# Fitting a minibinder to aromatic strands and an arginine-rich helix

A surface that mixes aromatic rings, exposed backbone and charged side chains poses a chemical problem. A binder has to cover the greasy parts without stranding the polar groups, which give up their contacts with water when buried. Bis(5'-nucleosyl)-tetraphosphatase [asymmetrical] from Waddlia chondrophila offered such a surface to a 78-residue helical minibinder.

Target sequence: MSLEVSYGIIPFRRLKRSIEILLIQHHAGHWSFPKGGAEPSEHPIDAAQRELREETGLEIKRLIIPEDTLCEHYFFNRGNDKVQKRVEYFIAEVEGELDIQIEEIRDSIWLSPEKIEDQATFPESKRICRRVIDLLMQL

Starting binder: DRILDIIDSNGVMDELEFELFEVYEETLDPEKVRKLFEANVGDFEDFFEKHGLDPDEVLESLLEFLKDQAANVNEPED

This is the structural model for those sequences.
């Protein structure tokens, strides 16, 4: 059994009358959110914040704590090994200038809530988007 | 899918899901998945009751999930 865990931030910003959520296009071509693995002894939120900073240049302004954890769960093959992957996401209002790390991130886009599900590539990410929309509409 | 959201948020079924995926990927046979699920479902009765989950509906959601996972053979490693 091989379980990998990554941590990520679903970044949003507030405009005068609206909210936008950032999606990134991973180098492999699919759209979802910034994420990556923890370093030894690194707490989940610290790993998520570091990956956000490294991939996008953005910083957390305000963290949103959901009642239920936002998790993606899926499988992929690495050579002959099957990998079970879990991604735990935090939601955060972010600030700073967007500075995409081109070696890992192909592109990015700020979208209104009603557009993020269609933009996300995989079903597990689309399910996260639906939960994000519900949470942000309650703010 | 509410059932998958609950399962993913809790992680308690991760080991069983891995076994179910291995069986489905090798055989593409939903009935082998059903048999393995049914042989292990007793371990999760409290979890299902806590969240109001019907085991038959859980199995159907997992089968749909496994079919989607197998169909995404080109899904890249992050």
């Amino acid at each position: 059994m091989s379980l990998e865990v990554s941590y990520g931030i679903i970044p949003f910003r507030r405009l005068k009358r609206s909210i936008e959520i950032l999606l990134i296009q991973h180098h492999a071509g699919h759209w979802s959110f910034p994420k990556g693995g923890a370093e030894p002894s690194e707490h989940p939120i610290d790993a998520a914040q570091r990956e956000l900073r490294e991939e996008t240049g953005l910083e957390i302004k305000r963290l949103i704590i959901p009642e239920d954890t936002l998790c993606e769960h899926y499988f992929f093959n690495r050579g002959n090994d099957k990998v079970q992957k879990r991604v735990e996401y935090f939601i955060a209002e972010v600030e700073g200038e967007l500075d995409i790390q081109i070696e890992e991130i192909r592109d990015s886009i700020w979208l209104s809530p009603e557009k993020i599900e269609d933009q996300a590539t995989f079903p597990e990410s689309k399910r996260i988007c639906r939960r994000v929309i519900d949470l942000l509409m309650q703010l | 899918d509410r059932i998958l959201d609950i399962i993913d948020s809790n992680g308690v079924m991760d080991e069983l899901e891995f076994e179910l995926f291995e069986v489905y990927e090798e055989t593409l046979d939903p009935e082998k998945v059903r048999k393995l699920f049914e042989a292990n479902v007793g371990d999760f009765e409290d979890f299902f009751e806590k969240h109001g989950l019907d085991p038959d509906e859980v199995l159907e959601s997992l089968l749909e999930f496994l079919k989607d996972q197998a169909a995404n053979v080109n899904e890249p490693e992050d």

Every structure and outcome here was computed, and none comes from an experiment. Each candidate was compared with the parent sequence, the best design up to that point. All mutations are in the binder.

At the start, binder helix 1 faced the target's R127 and R131, helices 2 and 4 met the strand carrying target H73 and F75, and the tail reached toward target H30.

## D14S and F21L

Together, D14S and F21L ranked about level with the parent sequence and were not kept. In helix 2, serine traded a salt bridge with target R86 for a hydrogen bond to target H73. Leucine, smaller than phenylalanine but still hydrophobic, stayed against target F75 and K82.

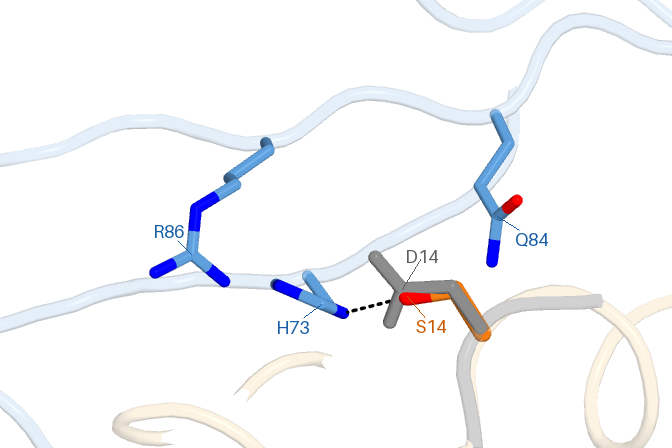
D14S beside target H73, Q84 and R86, with the old side chain gray, the new one orange and target residues blue. Only one of the repeated predictions is pictured each time, with dashes for its possible hydrogen bonds; the text counts only contacts that most of the models share.

## D8Q and D14S

Pairing D8Q with D14S came out far behind in the prediction, with no reliable pose. In helix 1, D8 had touched target H73 and formed a salt bridge with target R127. The earlier tolerance of D14S casts suspicion on D8Q, without isolating it.

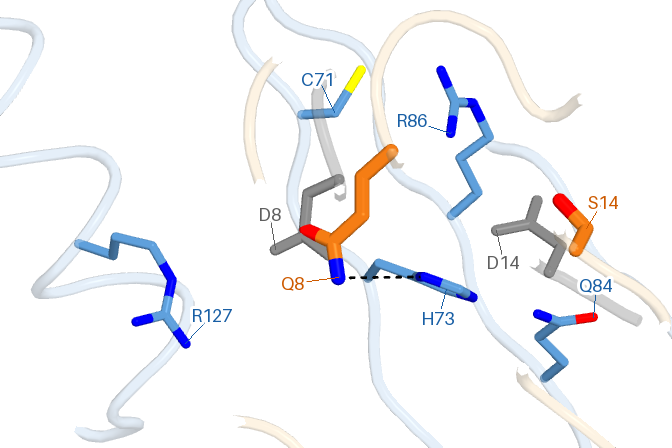
D8Q and D14S near target C71, H73, Q84, R86 and R127.

## D14S and E25A

D14S with E25A ranked far lower and could not be placed confidently. Helix 2 gave up the acids that had paired with target R86 and K82, and losing both may have been too much.

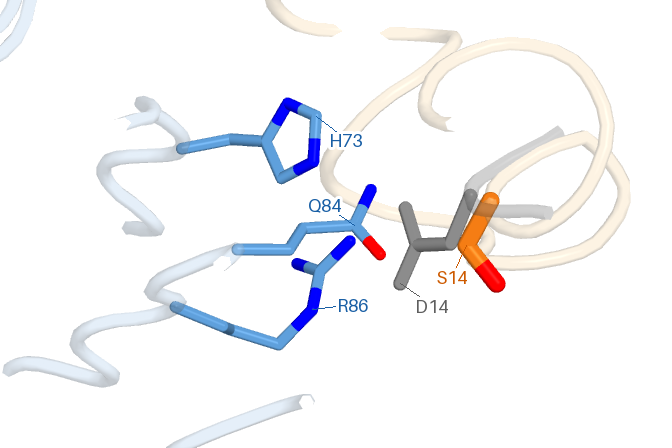
D14S near target H73, Q84 and R86, with the variant laid onto the earlier pose.

## E77P

E77P made little difference to the score and was set aside. The tail glutamate had paired with target R78 and touched target F76, but sat near the like-charged target E4. Proline rested on target H30 instead, so gains and losses may have cancelled.

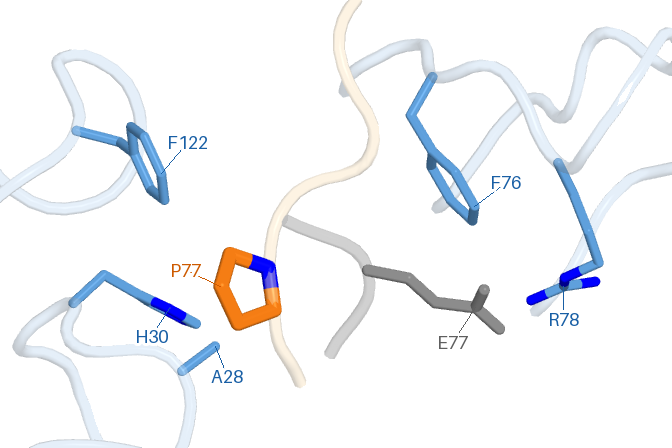
E77P among target A28, H30, F76, R78 and F122.

## F65I and E75I

The helix 4 mutations F65I and E75I were expected to hurt, and left the pose uncertain. F65 had lain against target H73 and F75, and E75 against target F122. Isoleucine lacks a flat ring and branches close to the backbone, so either change could have spoiled the fit.

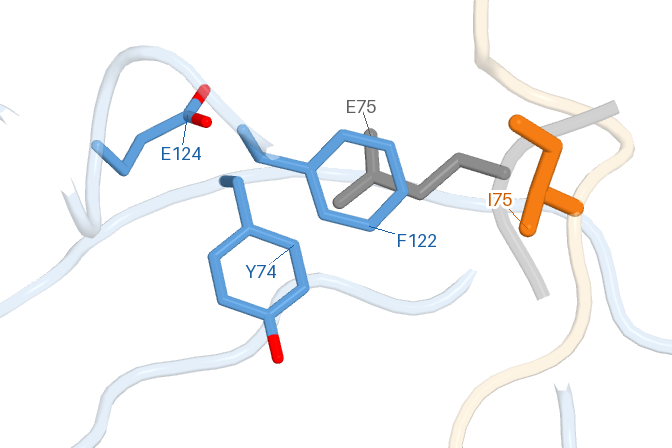
E75I near target Y74, F122 and E124.

## S9H and Q69Y

S9H with Q69Y was far inferior by the score, yielding no dependable pose. S9 had hydrogen-bonded to the target's R131 and T69 backbone, and Q69, in helix 4, to the target's F75 backbone. Bulkier rings may have been unable to reproduce those bonds.

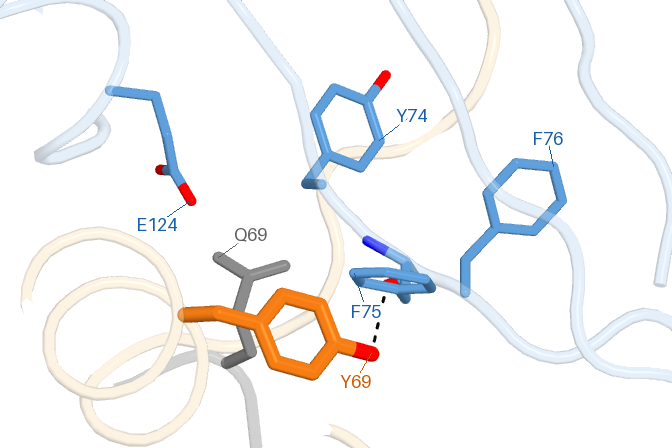
Q69Y near target Y74, F75, F76 and E124.

## D8I

D8I was predicted to strengthen binding and entered the parent sequence. Isoleucine gave up the salt bridge to target R127 and the contact with target H73, but nestled against target C71, E72 and R127, keeping its backbone hydrogen bond to target R86. Binder D1 also gained a salt bridge with target R130. Position 8 apparently valued nonpolar packing over charge.

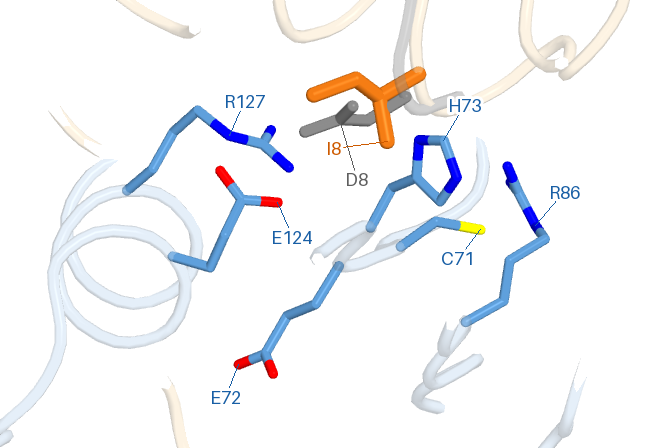
D8I among target C71, E72, H73, R86, E124 and R127.

## F21T

F21T ranked lower. Phenylalanine had covered target F75 and K82, whereas threonine only grazed F75, and binder F65 lost hold of that ring too. Unlike leucine, threonine was probably too short and polar for this patch.

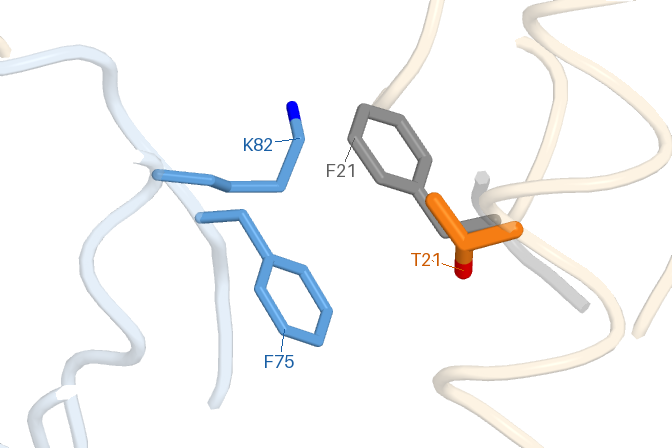
F21T beside target F75 and K82.

## D5Y, I6H, I8E and Q69L

Combining D5Y, I6H, I8E and Q69L was predicted to weaken binding greatly, and no trustworthy pose emerged. The set removed D5's salt bridge to target R127, put charge back at position 8 and took away Q69's amide. I6 had made no lasting target contact. The blame cannot be divided.

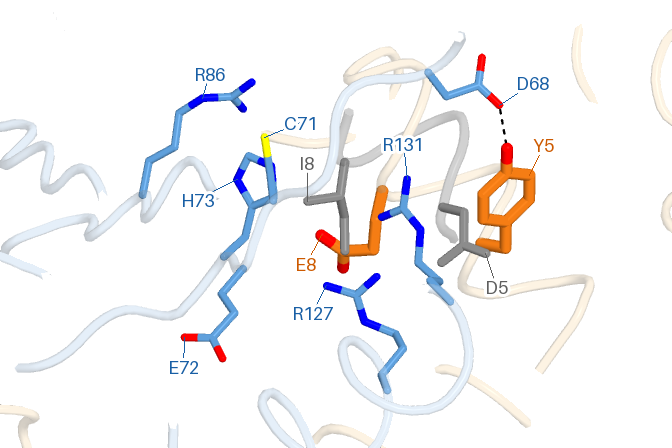
I8E and D5Y near target D68, C71, E72, H73, R86, R127 and R131.

## N74D

N74D came out ahead in the prediction and was carried forward. Late in helix 4, asparagine had touched target Y74 and bonded to the target's F75 backbone. Aspartate hydrogen-bonded to target N77 instead, while binder V73 gained packing on target F76 and a backbone-to-backbone bond with N77. This shift along the strand may explain the gain.

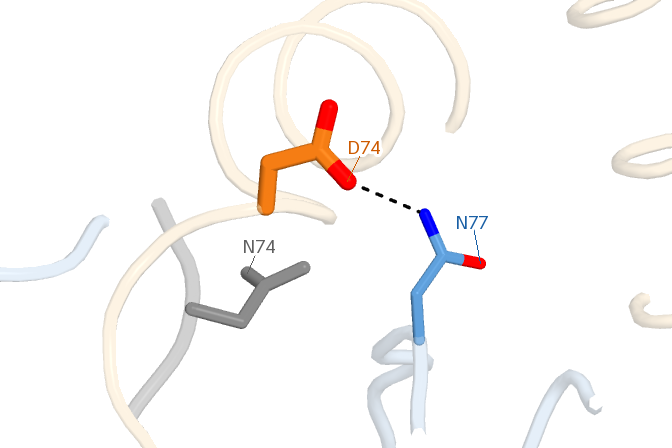
N74D beside target N77, with the old binder laid onto the new pose.

## S9R and E75L

S9R plus E75L fell far behind in the prediction, without a confident pose. S9 had bonded to the target's T69 backbone, and E75 had touched target F122. An arginine near target R86 and R131 could be repelled, though it was not tested alone.

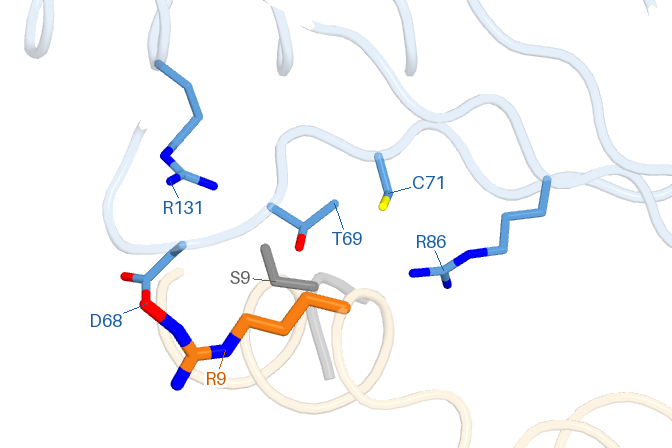
S9R near target D68, T69, C71, R86 and R131.

## D5N and F65W

D5N and F65W were superior by the score, and both joined the parent sequence. Asparagine replaced the salt bridge to target R127 with a hydrogen bond. F65 had touched target F75 and E124; tryptophan spanned target H73 and F75 and hydrogen-bonded to E124, which its ring NH allows. Binder Q69 also gained a bond to the target's H73 backbone. Neither mutation can claim sole credit.

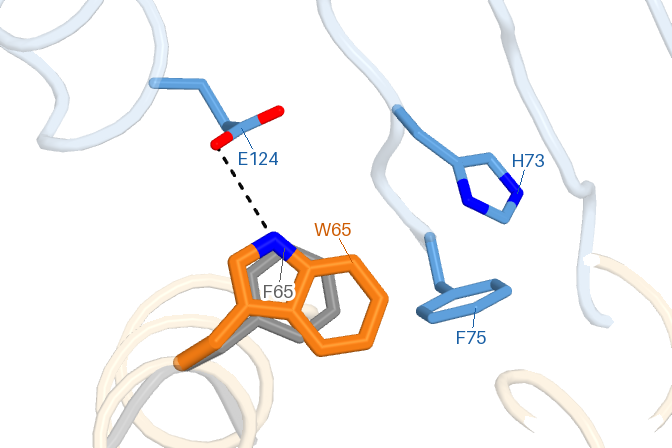
F65W beside target H73, F75 and E124.

## Q69W

Q69W ranked far lower. Glutamine had hydrogen-bonded to the target backbone at H73 and F75 while packing against target Y74 and F75. Tryptophan lost those bonds and merely brushed F75, and binder D74 let go of target N77. The large ring probably did not fit.

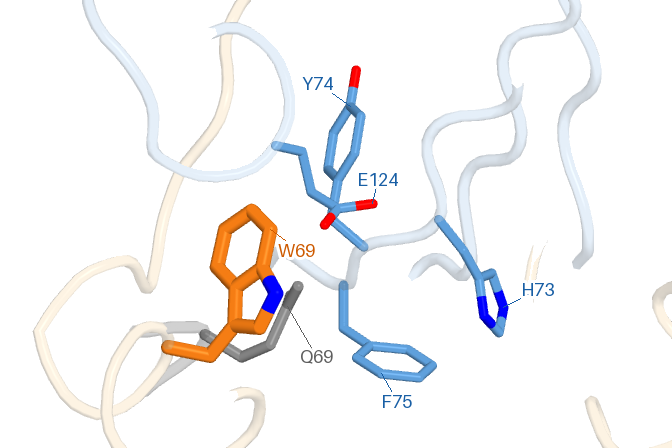
Q69W near target H73, Y74, F75 and E124.

## S9V and F18V

S9V with F18V was expected to hurt badly. V9 touched target T69 but lacked the hydroxyl to bond with its backbone. In helix 2, V18 kept target M1 and F75 but no longer reached target K82. Either loss could have mattered.

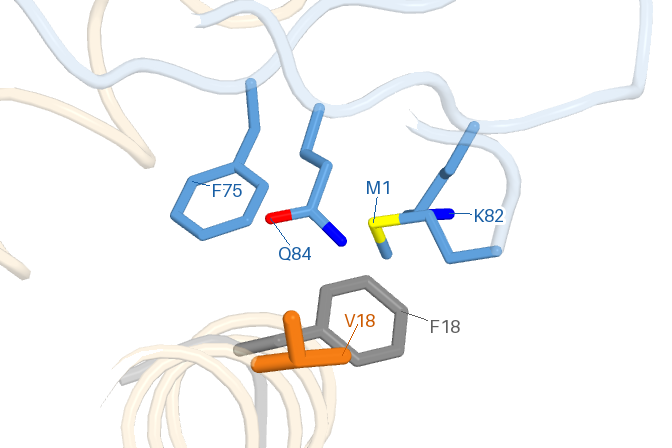
F18V among target M1, F75, K82 and Q84.

## S9D and D14F

S9D and D14F left the ranking essentially unchanged and were not adopted here. D9 exchanged the bond to the target's T69 backbone for one to its C71 backbone, and formed a salt bridge with target R131. F14 surrendered the salt bridge to target R86 and only skimmed target H73 and Q84, perhaps offsetting that gain.

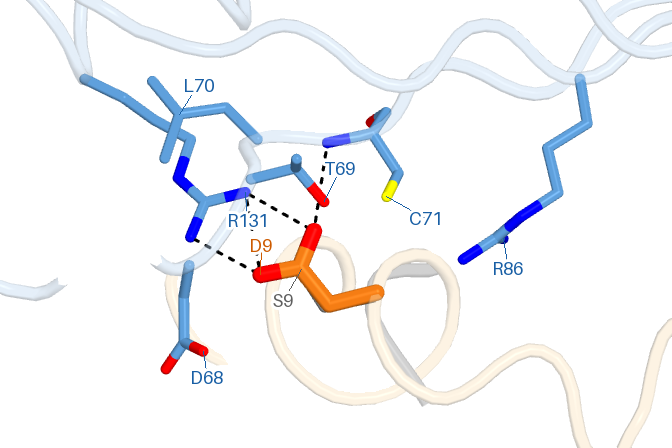
S9D among target D68, T69, L70, C71, R86 and R131.

## D1T, L4F, E17G and N72G

The set D1T, L4F, E17G and N72G came out far behind in the prediction, with its pose unresolved. D1 had paired with target R130, L4 had leaned on target R127, and E17 had bonded to target H73, while N72 made only glancing contact. Two new glycines could also have destabilized the helices.

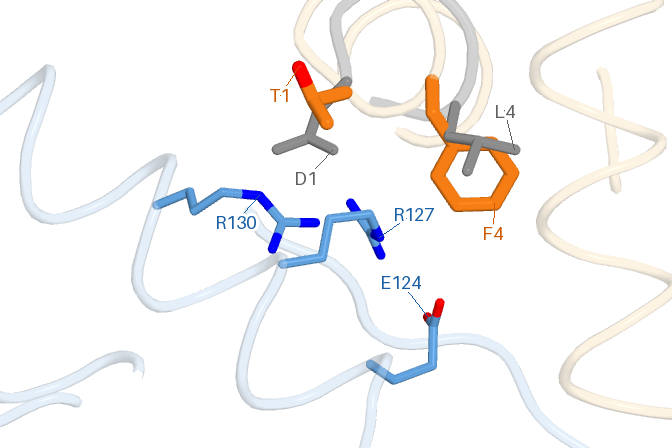
D1T and L4F near target E124, R127 and R130.

## Q69F

Q69F was predicted to weaken binding sharply. Phenylalanine still packed against target Y74 and F75, but could not form glutamine's bonds to the backbone, and binder V73 lost its contacts with target F76 and N77. Packing alone was apparently no substitute for the amide.

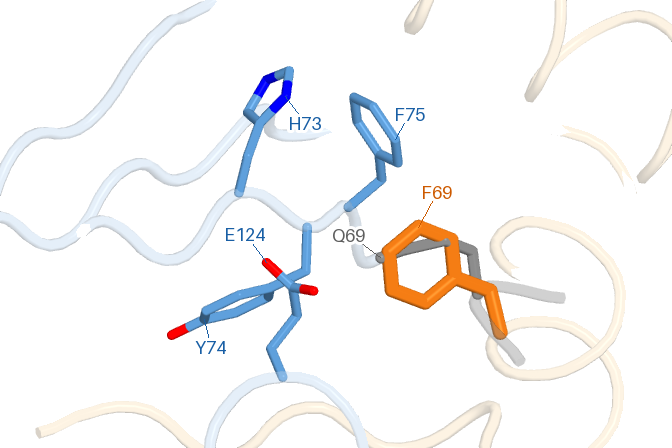
Q69F beside target H73, Y74, F75 and E124.

## S9D, D14F, P76Y and E77P

Together, S9D, D14F, P76Y and E77P ranked higher, and all four were kept. D9 again paired with target R131, and F14 now rested on target L3. In the tail, P76 had touched target A28; tyrosine instead settled against the aromatic target residues Y74, F76 and F122. P77 gave up the salt bridge to target R78 and covered target A28 and H30. Since S9D with D14F had changed little, the reshaped tail probably mattered, though P76Y was never tested alone.

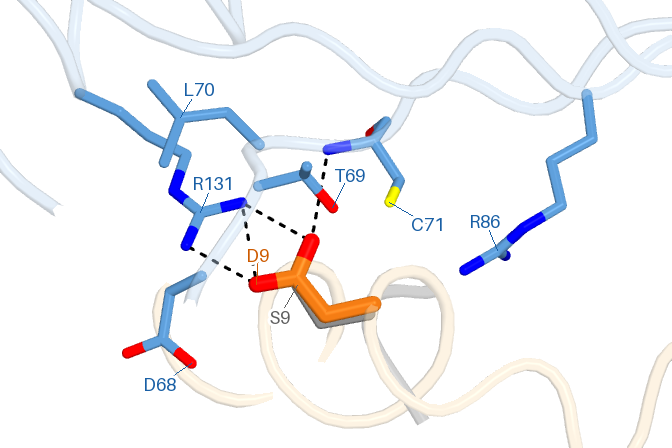
S9D near target D68, T69, L70, C71, R86 and R131.

## E17L and D43K

E17L with D43K scored about the same, so the parent sequence stood. Leucine lost the hydrogen bond to target H73 and only grazed that ring and target F75. Position 43, in helix 3, made no steady target contact either way. The contacts do not explain why the lost bond cost so little.

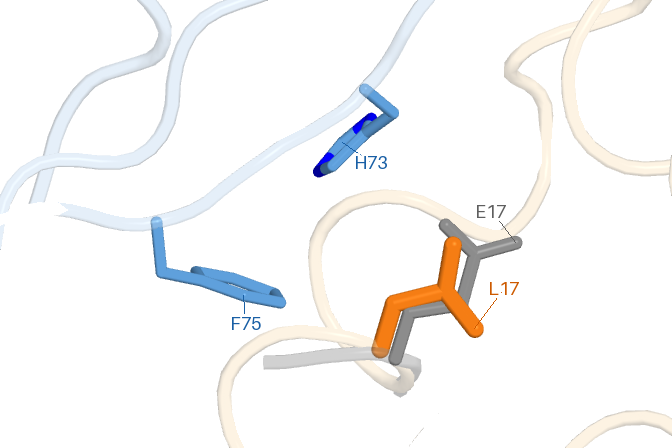
E17L beside target H73 and F75.

## What this target wants

The best design carried D5N, D8I, S9D, D14F, F65W, N74D, P76Y and E77P. It ranked far higher than the start, with a confidently predicted interface.

Final binder: DRILNIIIDNGVMFELEFELFEVYEETLDPEKVRKLFEANVGDFEDFFEKHGLDPDEVLESLLEWLKDQAANVDEYPD

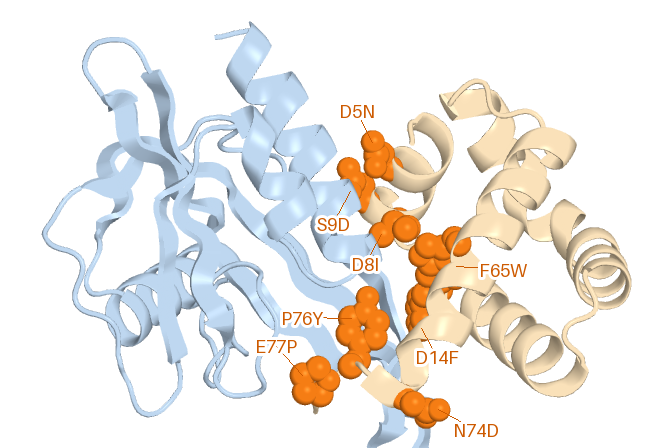
The final complex, with the target pale blue, the binder pale orange and side chains that differ from the start as orange spheres.

The predictions favored a hydrophobic cover over target F75, supplied by binder F18, F21 and W65, with leucine tolerated at 21. They most clearly favored glutamine at binder position 69, bonding to the target strand's backbone. Isoleucine at 8, against target C71 and E72, and aspartate at 74, facing target N77, each helped on its own.

With less direct evidence, they favored tyrosine at 76 among the target's aromatic rings, and acids at 1, 9 and 25 opposite target R130, R131 and K82. Binder positions 14, 17 and 77 appeared more forgiving.

The predictions argued against aromatic rings at binder position 69 and a small polar residue at 21. From combined mutations only, they also cautioned against shrinking the side chains at 18 or 65, long polar residues at 8, and histidine, arginine or valine at 9.